# Reading substitutions in an antibody against a leucocin-A immunity protein

This site on the probable leucocin-A immunity protein of Leuconostoc gelidum poses a mixed chemical problem: hydrophobic side chains on its helices lie among lysines and aspartates. A binder must cover the former without stranding the latter away from water or a polar partner.

Target sequence: MRKNNILLDDAKIYTNKLYLLLIDRKDDAGYGDICDVLFQVSKKLDSTKNVEALINRLVNYIRITASTNRIKFSKDEEAVIIELGVIGQKAGLNGQYMADFSDKSQFYSIFER

Starting antibody Fv: VH: QVQLQESGPGLVKPSQTLSLTCSFSGFSFSTDVVVVGWIRQPSGKGLEWLAHINTLDKKYYNPSLKSRLTISKDTSKNQVSLKITSVTAADTAVYFCAHIGVIPQALEYWGQGTLVTVSS VL: DIQMTQSTSSLSASVGDRVTITCRASQSISDYLNWYQQKPGKAVKLLIYYADDLQSGVPSRFSGSGSGTDYTLTISSLQQEDFATYFCQQYYSTSYTFGQGTKLEIK

A model of the two together, with the target as the first chain:
């Protein structure tokens, strides 16, 4: 009970903080895609049944997108991504989600019409 | 729970510097990821965004006024300040501060506003 | 700067009417649009964010719609307390801009 509230609060804090760090570069390759996904994840945080799994998918997306676009995060950006990774690691094993972590569409609510 | 209150001089003479303070409660720069900004409204006219500052101390200014504006925060006092240099009658307006969301960027909570008149 | 245009400066309507207020951006703003309500002597209220998401505590008779450059605020059954001035605002750029406002008056 208290543990879930703390994880949700931390997920919101670090998602918002990373958004603030990256938003000025949203027009640069890869940064816009990461900012869009941060926006969509933030919208879902209050309604998701599994914060840790959502954040794990977010971090995997961020890491792959950065690698694909040759993004080198600043020290401050990297620190926030690491904190998100700590939250996401608590998801445990969802064996197949790592194979599809480059797909941006997983973060859009296409089934919530 | 979130409350913001503006304070200012009421009357300022042309060419002087206008100083405004926003005092707030219900959130803090030390514990929260937040944005606080300033908006003004001349009498009978629309709203004009002036500046905002966030927890990371990043500052954003209206480009048309940027050379005259300075925004700063005092985390220990829960205050944000705005200075406008070289004021003219065109700076006469009601000045609002607001709590701005990060995602989405919406002006979620506004102060009641404070009138500043620039007159000789 | 991205200009926001509310082509109608005032509207007259009666209690119970369906009212629409429009807002046009000078370029596509990707749904990064908010709606506000202003009444004399009261704090400005956020009504709608991200084009169509209703702010907590706002009555369900308010709704937002639109995309790209064209956005609409709808009040499905106007109430006495809804007579106010309504502003749109974009946050697509870091330089926020507001529409001029639409004053909703009793017919």
């Amino acid at each position: 009970m208290r543990k879930n509230n703390i994880l949700l609060d931390d997920a919101k804090i670090y998602t918002n903080k990373l958004y603030l760090l990256l938003i000025d570069r949203k027009d640069d390759a890869g940064y816009g895609d990461i900012c869009d996904v941060l926006f969509q994840v933030s919208k879902k945080l209050d309604s998701t049944k599994n914060v840790e799994a959502l954040i794990n998918r977010l971090v995997n997306y961020i890491r792959i997108t950065a690698s694909t676009n040759r993004i080198k995060f600043s020290k401050d950006e990297e620190a926030v991504i690491i904190e998100l990774g700590v939250i996401g690691q608590k998801a445990g094993l969802n064996g197949q989600y790592m194979a599809d972590f480059s797909d941006k569409s997983q973060f859009y609510s296409i089934f919530e019409r | 729970q979130v409350q913001l209150q503006e304070s200012g001089p009421g009357l300022v003479k042309p060419s002087q510097t206008l100083s405004l303070t926003c005092s707030f409660s219900g959130f803090s720069f030390s514990t929260d990821v937040v944005v606080v900004g300033w908006i003004r409204q001349p009498s009978g006219k629309g709203l004009e965004w002036l500046a905002h500052i966030n927890t990371l101390d990043k500052k954003y200014y209206n480009p048309s006024l940027k050379s005259r504006l300075t925004i700063s925060k005092d985390t220990s006092k829960n205050q944000v300040s705005l200075k406008i240099t070289s004021v003219t009658a065109a700076d006469t307006a009601v000045y609002f501060c607001a709590h701005i969301g990060v995602i989405p960027q919406a002006l979620e909570y506004w102060g009641q506003g404070t009138l500043v008149t620039v007159s000789s | 700067d991205i200009q926001m245009t509310q082509s109608t400066s005032s509207l007259s309507a009666s209690v119970g009417d369906r009212v629409t207020i429009t807002c046009r951006a000078s370029q596509s703003i990707s749904d990064y649009l908010n709606w506000y309500q202003q009444k004399p002597g009261k704090a400005v209220k956020l009504l709608i964010y991200y084009a169509d998401d209703l702010q907590s505590g706002v009555p369900s008779r308010f709704s937002g719609s639109g995309s790209g450059t064209d956005y609409t605020l709808t009040i499905s059954s106007l109430q006495q307390e809804d007579f106010a001035t309504y502003f749109c605002q974009q946050y697509y750029s870091t330089s926020y801009t507001f529409g001029q406002g639409t004053k909703l008056e009793i017919k």

All structures here are computed, so every effect on binding is a prediction rather than a measurement. HC and LC mark the binder's heavy and light chains, each numbered sequentially; unprefixed residues are the target's.

Initially, the heavy-chain loops cover L20 and its neighbors, CDR-H3 and light-chain tyrosines meet F39, and salt bridges engage D24 and K43. Each variant is built on and compared with the baseline, the best design so far.

## LC Y92→E

Problem: Tell me if LC Y92→E compromises predicted binding.

Solution: Yes, it does. This CDR-L3 position keeps its backbone hydrogen bond to K26 and adds a salt bridge there, while HC V102 gains Y19. An exposed charge pair may not repay the cost of shedding water. The starting design remains the baseline.

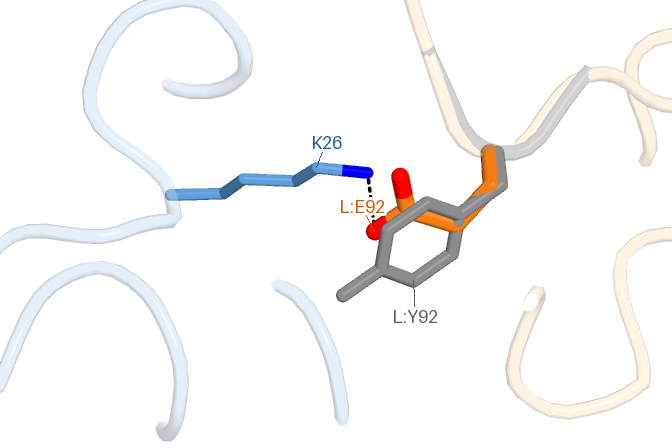
LC Y92→E beside target K26, with the old side chain gray, the new one orange and the target blue. Only one of the repeated predictions is pictured each time, with dashes for its possible hydrogen bonds; the text counts only contacts that most of the models share.

## HC N54→F + LC Y50→W

Problem: Say what this pair does to the modeled interaction.

Solution: It loosens it greatly and is discarded. In the baseline, HC N54 in CDR-H2 rests on L20, and LC Y50 in CDR-L2 on F39 and K43. Larger rings may crowd these spots, but the variant yields no reliable structure, and neither substitution can be singled out.

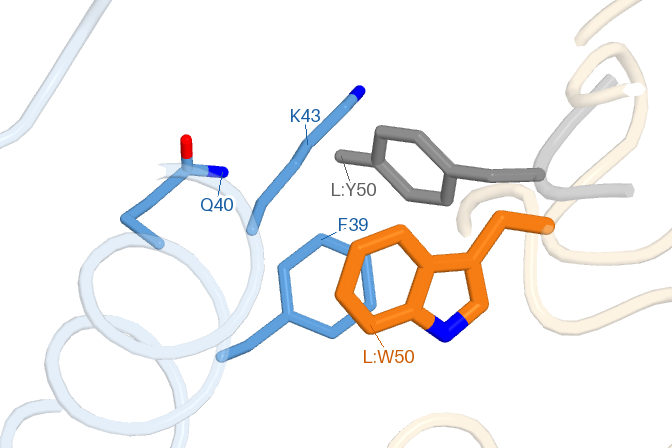
LC Y50→W with target F39, Q40 and K43.

## LC Y91→N

Problem: Is predicted binding worse or better with LC Y91→N?

Solution: Neither, so the baseline stands. The CDR-L3 tyrosine only grazes F39, and asparagine makes no lasting contact. Other contacts shift, perhaps offsetting one another: HC I103 trades Y19 and F39 for K43, while HC Q105 picks up F39.

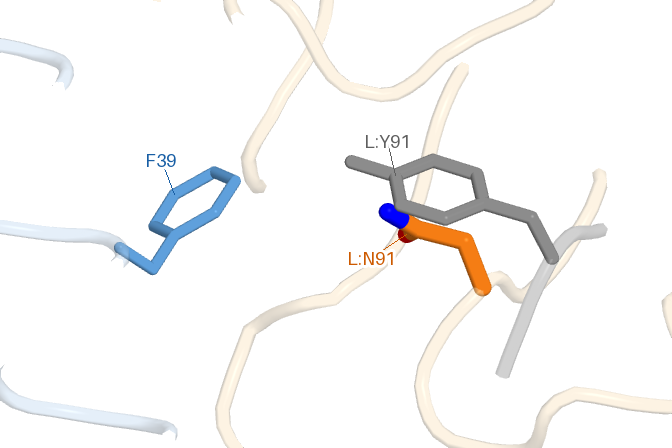
LC Y91→N with target F39.

## LC D53→N + LC Y96→W

Problem: Tell me if these substitutions compromise binding.

Solution: They don't; they are predicted to strengthen it, and both enter the baseline. In CDR-L2, LC N53 replaces a salt bridge to K43 with a hydrogen bond. LC position 96, in CDR-L3, has no steady contact with either ring. HC I103 gains N16, LC Y49 gains F39, LC Y32 moves from F39 to K26, and HC K58 loses its hydrogen bond to the L20 backbone. The interface may seat better, but the credit cannot be divided.

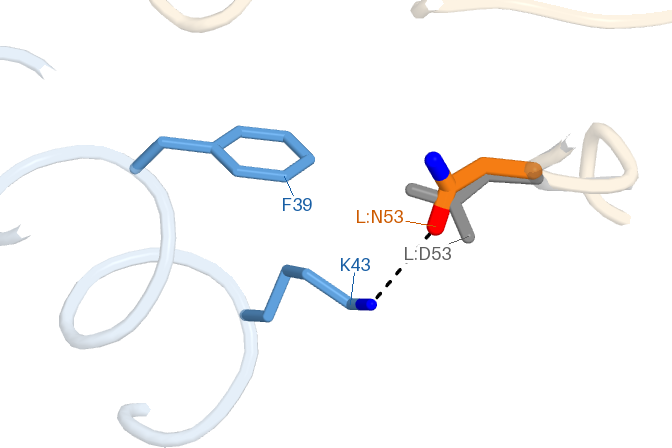
LC D53→N with target F39 and K43, the old binder overlaid on the new pose.

## LC Y92→G

Problem: Say what LC Y92→G does to the interaction.

Solution: Nothing notable; the modeled interaction holds, and the baseline keeps tyrosine. That residue now lies against K26 and D27 and hydrogen-bonds to D27. Glycine retains only the backbone bond to K26, but new hydrogen bonds from LC Y32 and LC Y50 to D36 may compensate. Glutamate's earlier penalty therefore probably reflects more than the missing ring.

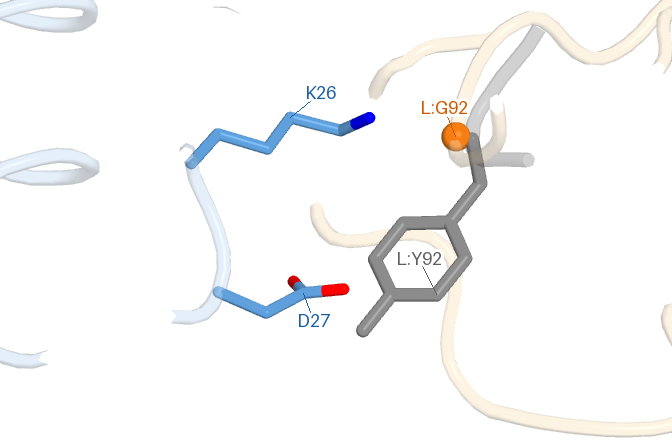
LC Y92→G with target K26 and D27.

## HC L56→Y + HC V102→T + LC N53→Q

Problem: Is binding expected to be worse or better with this trio?

Solution: Far worse, so none is kept. In the baseline, HC L56 in CDR-H2 covers L20 and L21, HC V102 in CDR-H3 covers N16, Y19 and L20, and LC N53 bonds to K43. Added bulk and polarity may disturb the hydrophobic patch, though no trustworthy pose emerges to show how.

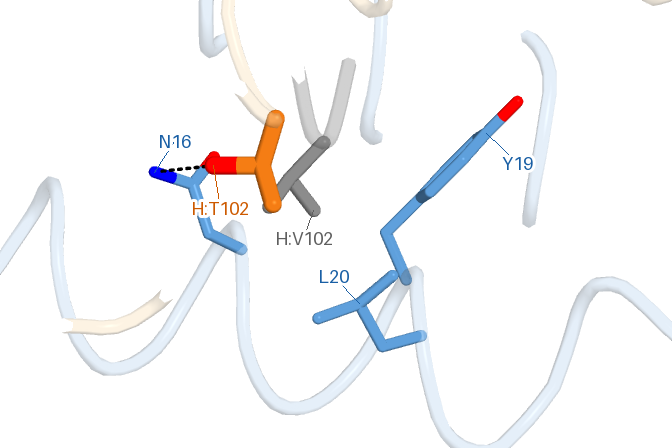
HC V102→T with target N16, Y19 and L20.

## HC K59→I + HC Q105→L + LC I29→V

Problem: Tell me if this combination compromises computed binding.

Solution: It doesn't; it strengthens it, and all three are carried forward. HC position 59 (CDR-H2) and LC position 29 (CDR-L1) make no stable contact before or after. In CDR-H3, HC Q105 brushes L20 and I23, and leucine brushes only L20. The contacts do not explain the gain.

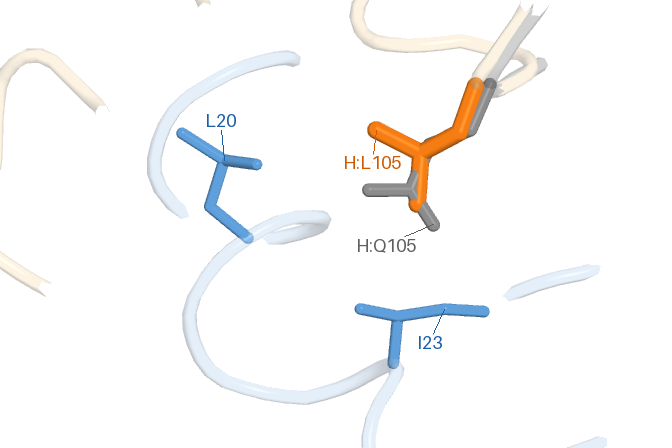
HC Q105→L with target L20 and I23.

## HC V102→T + LC N53→E

Problem: Say what these substitutions do to the predicted interaction.

Solution: They loosen it and are dropped. HC T102 hydrogen-bonds to N16 and still touches L20, but loses Y19. LC E53 forms salt bridges with K43 and R113, while LC Y32 slips off I23 and LC Y92 stops packing against D27. The new polar contacts may not make up for lost packing, although neither substitution is isolated here.

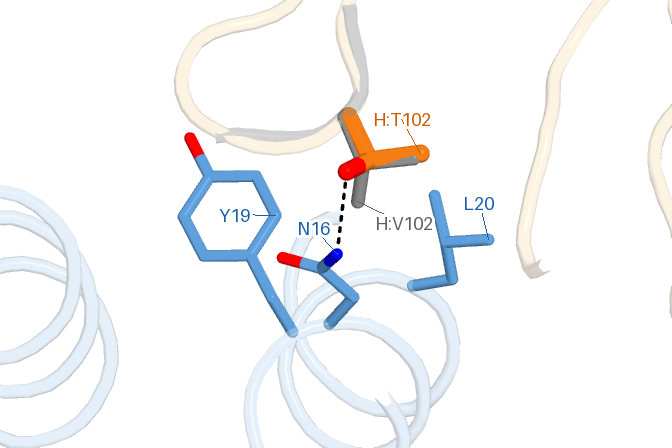
HC V102→T with target N16, Y19 and L20.

## HC S30→I + LC D31→N + LC N53→D

Problem: Is modeled binding worse or better with this set?

Solution: Neither, and the baseline stays. The CDR-H1 and CDR-L1 substitutions make no lasting target contact, and LC D53 restores the salt bridge to K43. That lysine seems to accept a neutral or an acidic partner.

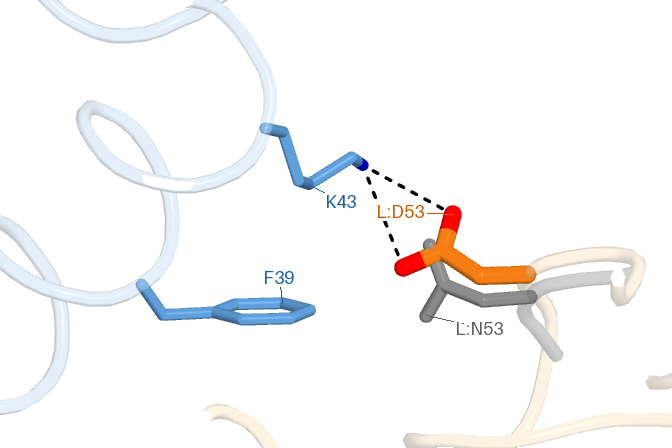
LC N53→D with target F39 and K43.

## HC I103→P + LC N53→E + LC T94→S

Problem: Tell me if these changes compromise binding.

Solution: No, predicted binding is intact but no better, so none is adopted. Proline in CDR-H3 keeps isoleucine's contacts with Y19, F39 and S42 but gives up T15 and N16. LC E53 pairs with K43, LC S94 loses a faint touch on D24, and HC K58 loses its salt bridge to D24. A new backbone hydrogen bond from HC V102 to N16 may help compensate. Glutamate's tolerance here casts suspicion on threonine in the earlier pair.

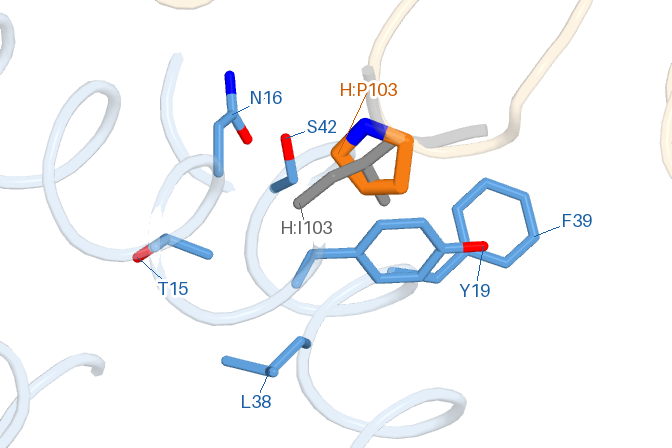
HC I103→P with target T15, N16, Y19, L38, F39 and S42.

## HC G101→K

Problem: Say what HC G101→K does to the interaction.

Solution: It tightens the predicted interaction and joins the baseline. Neither residue steadily touches the target, but HC V35 now reaches L20 while HC V102 leaves Y19. Replacing a flexible glycine may restrict the shape of CDR-H3, which would make the benefit indirect.

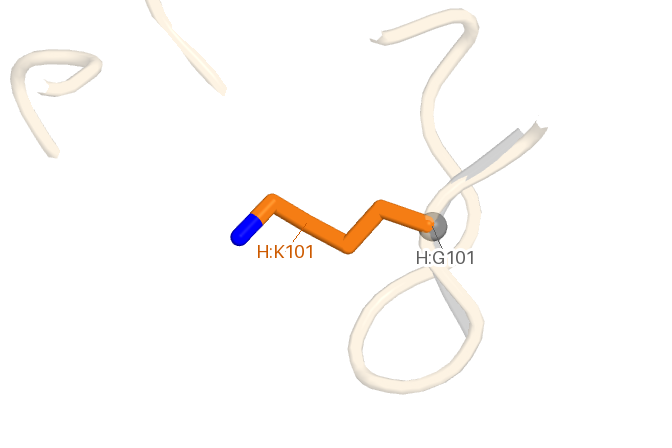
HC G101→K, with no target residue near enough to draw.

## HC V102→Q

Problem: Is computed binding worse or better with HC V102→Q?

Solution: Far worse, so valine stays. Glutamine still meets N16 and L20, and LC Y50 gains a hydrogen bond to D36, but HC L56 loses K17 and L20, and HC I103 loses T15. A longer, polar side chain probably fits poorly against L20 and displaces its neighbors.

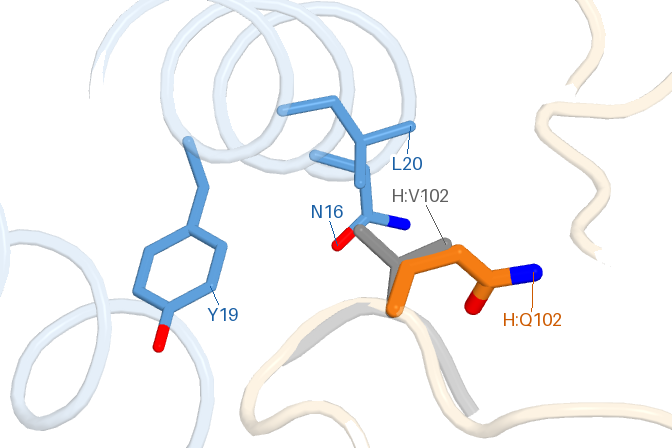
HC V102→Q with target N16, Y19 and L20.

## HC I59→K + HC L105→Q + LC D31→N

Problem: Tell me if this set compromises predicted binding.

Solution: No, it is about the same, and the baseline is retained. HC K59 and LC N31 lack steady contacts, and HC Q105 skims Y19 and L20 as leucine does, along with I23. HC L56 loses K17 and L20, while the LC D52 backbone bonds to R113. Neither HC I59 nor HC L105 appears essential in this setting.

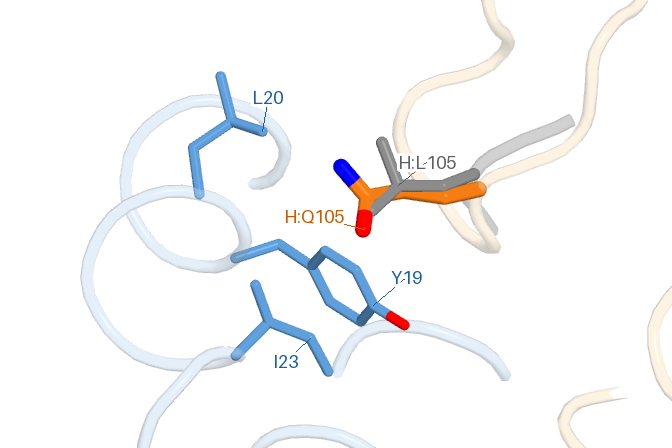
HC L105→Q with target Y19, L20 and I23.

## LC Y32→S

Problem: Say what LC Y32→S does to the modeled interaction.

Solution: Nothing notable; it holds, and the baseline is unchanged. Serine gives up this CDR-L1 ring's packing against I23 and K26, and HC L56 loses K17. These contacts apparently contribute little.

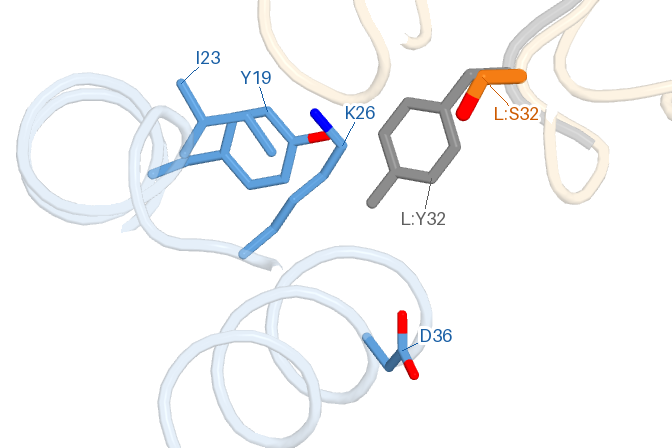
LC Y32→S with target Y19, I23, K26 and D36.

## LC Y32→W + LC Y49→W + LC N53→V

Problem: Is predicted binding worse or better with these substitutions?

Solution: Far worse, and they are set aside. LC W32 adds Y19 to its contacts with I23 and K26, and framework residue LC W49 reaches K43 as well as F39. LC V53, however, cannot hydrogen-bond to K43, and HC V35 loses L20. Covering the lysine while removing its polar partner may be costly, though the individual effects are unresolved.

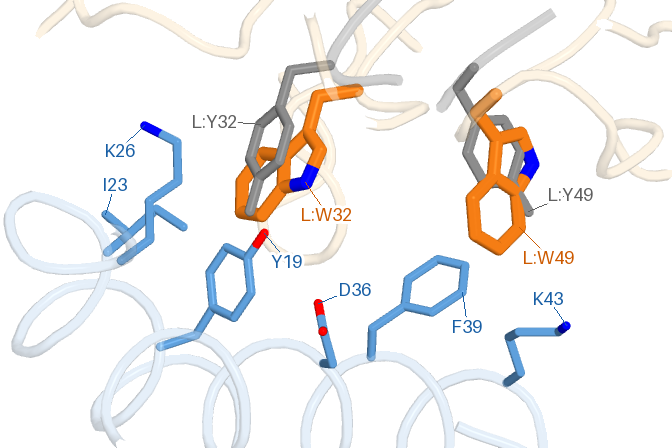
LC Y32→W + LC Y49→W with target Y19, I23, K26, D36, F39 and K43.

## What this target wants

The best design carries HC K59→I + HC G101→K + HC Q105→L + LC I29→V + LC D53→N + LC Y96→W and is predicted to bind far better than the start.

Final sequence: VH: QVQLQESGPGLVKPSQTLSLTCSFSGFSFSTDVVVVGWIRQPSGKGLEWLAHINTLDKIYYNPSLKSRLTISKDTSKNQVSLKITSVTAADTAVYFCAHIKVIPLALEYWGQGTLVTVSS VL: DIQMTQSTSSLSASVGDRVTITCRASQSVSDYLNWYQQKPGKAVKLLIYYADNLQSGVPSRFSGSGSGTDYTLTISSLQQEDFATYFCQQYYSTSWTFGQGTKLEIK

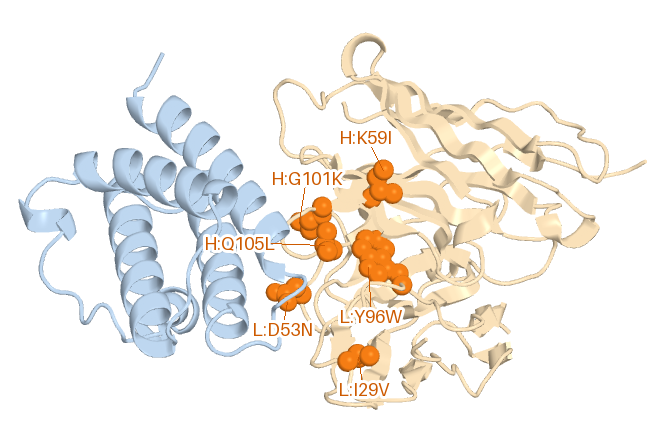
The final complex, with the target pale blue, the binder pale orange and side chains that differ from the start as orange spheres.

The predictions favor a largely aliphatic cover for the helix bearing N16 and L20, supplied by HC V33, HC V35, HC L56 and especially the compact HC V102, alongside HC N54. F39 takes nonpolar packing from HC I103 and HC P104 and rings from LC Y49 and LC Y50.

At the charged edges, they favor hydrogen-bonding partners: HC Y60 for D24, the LC Y92 backbone for K26, and asparagine or an acid at LC position 53 for K43. They also favor lysine over glycine at HC position 101, despite its lack of direct contact, while LC positions 32, 91 and 92 each tolerate a smaller, neutral residue.

The predictions argue against glutamate at LC position 92 and against glutamine, and probably threonine, at HC position 102. Extra salt bridges bring no dependable gain. Larger aromatics at existing contacts also look risky, although that evidence comes only from combined substitutions.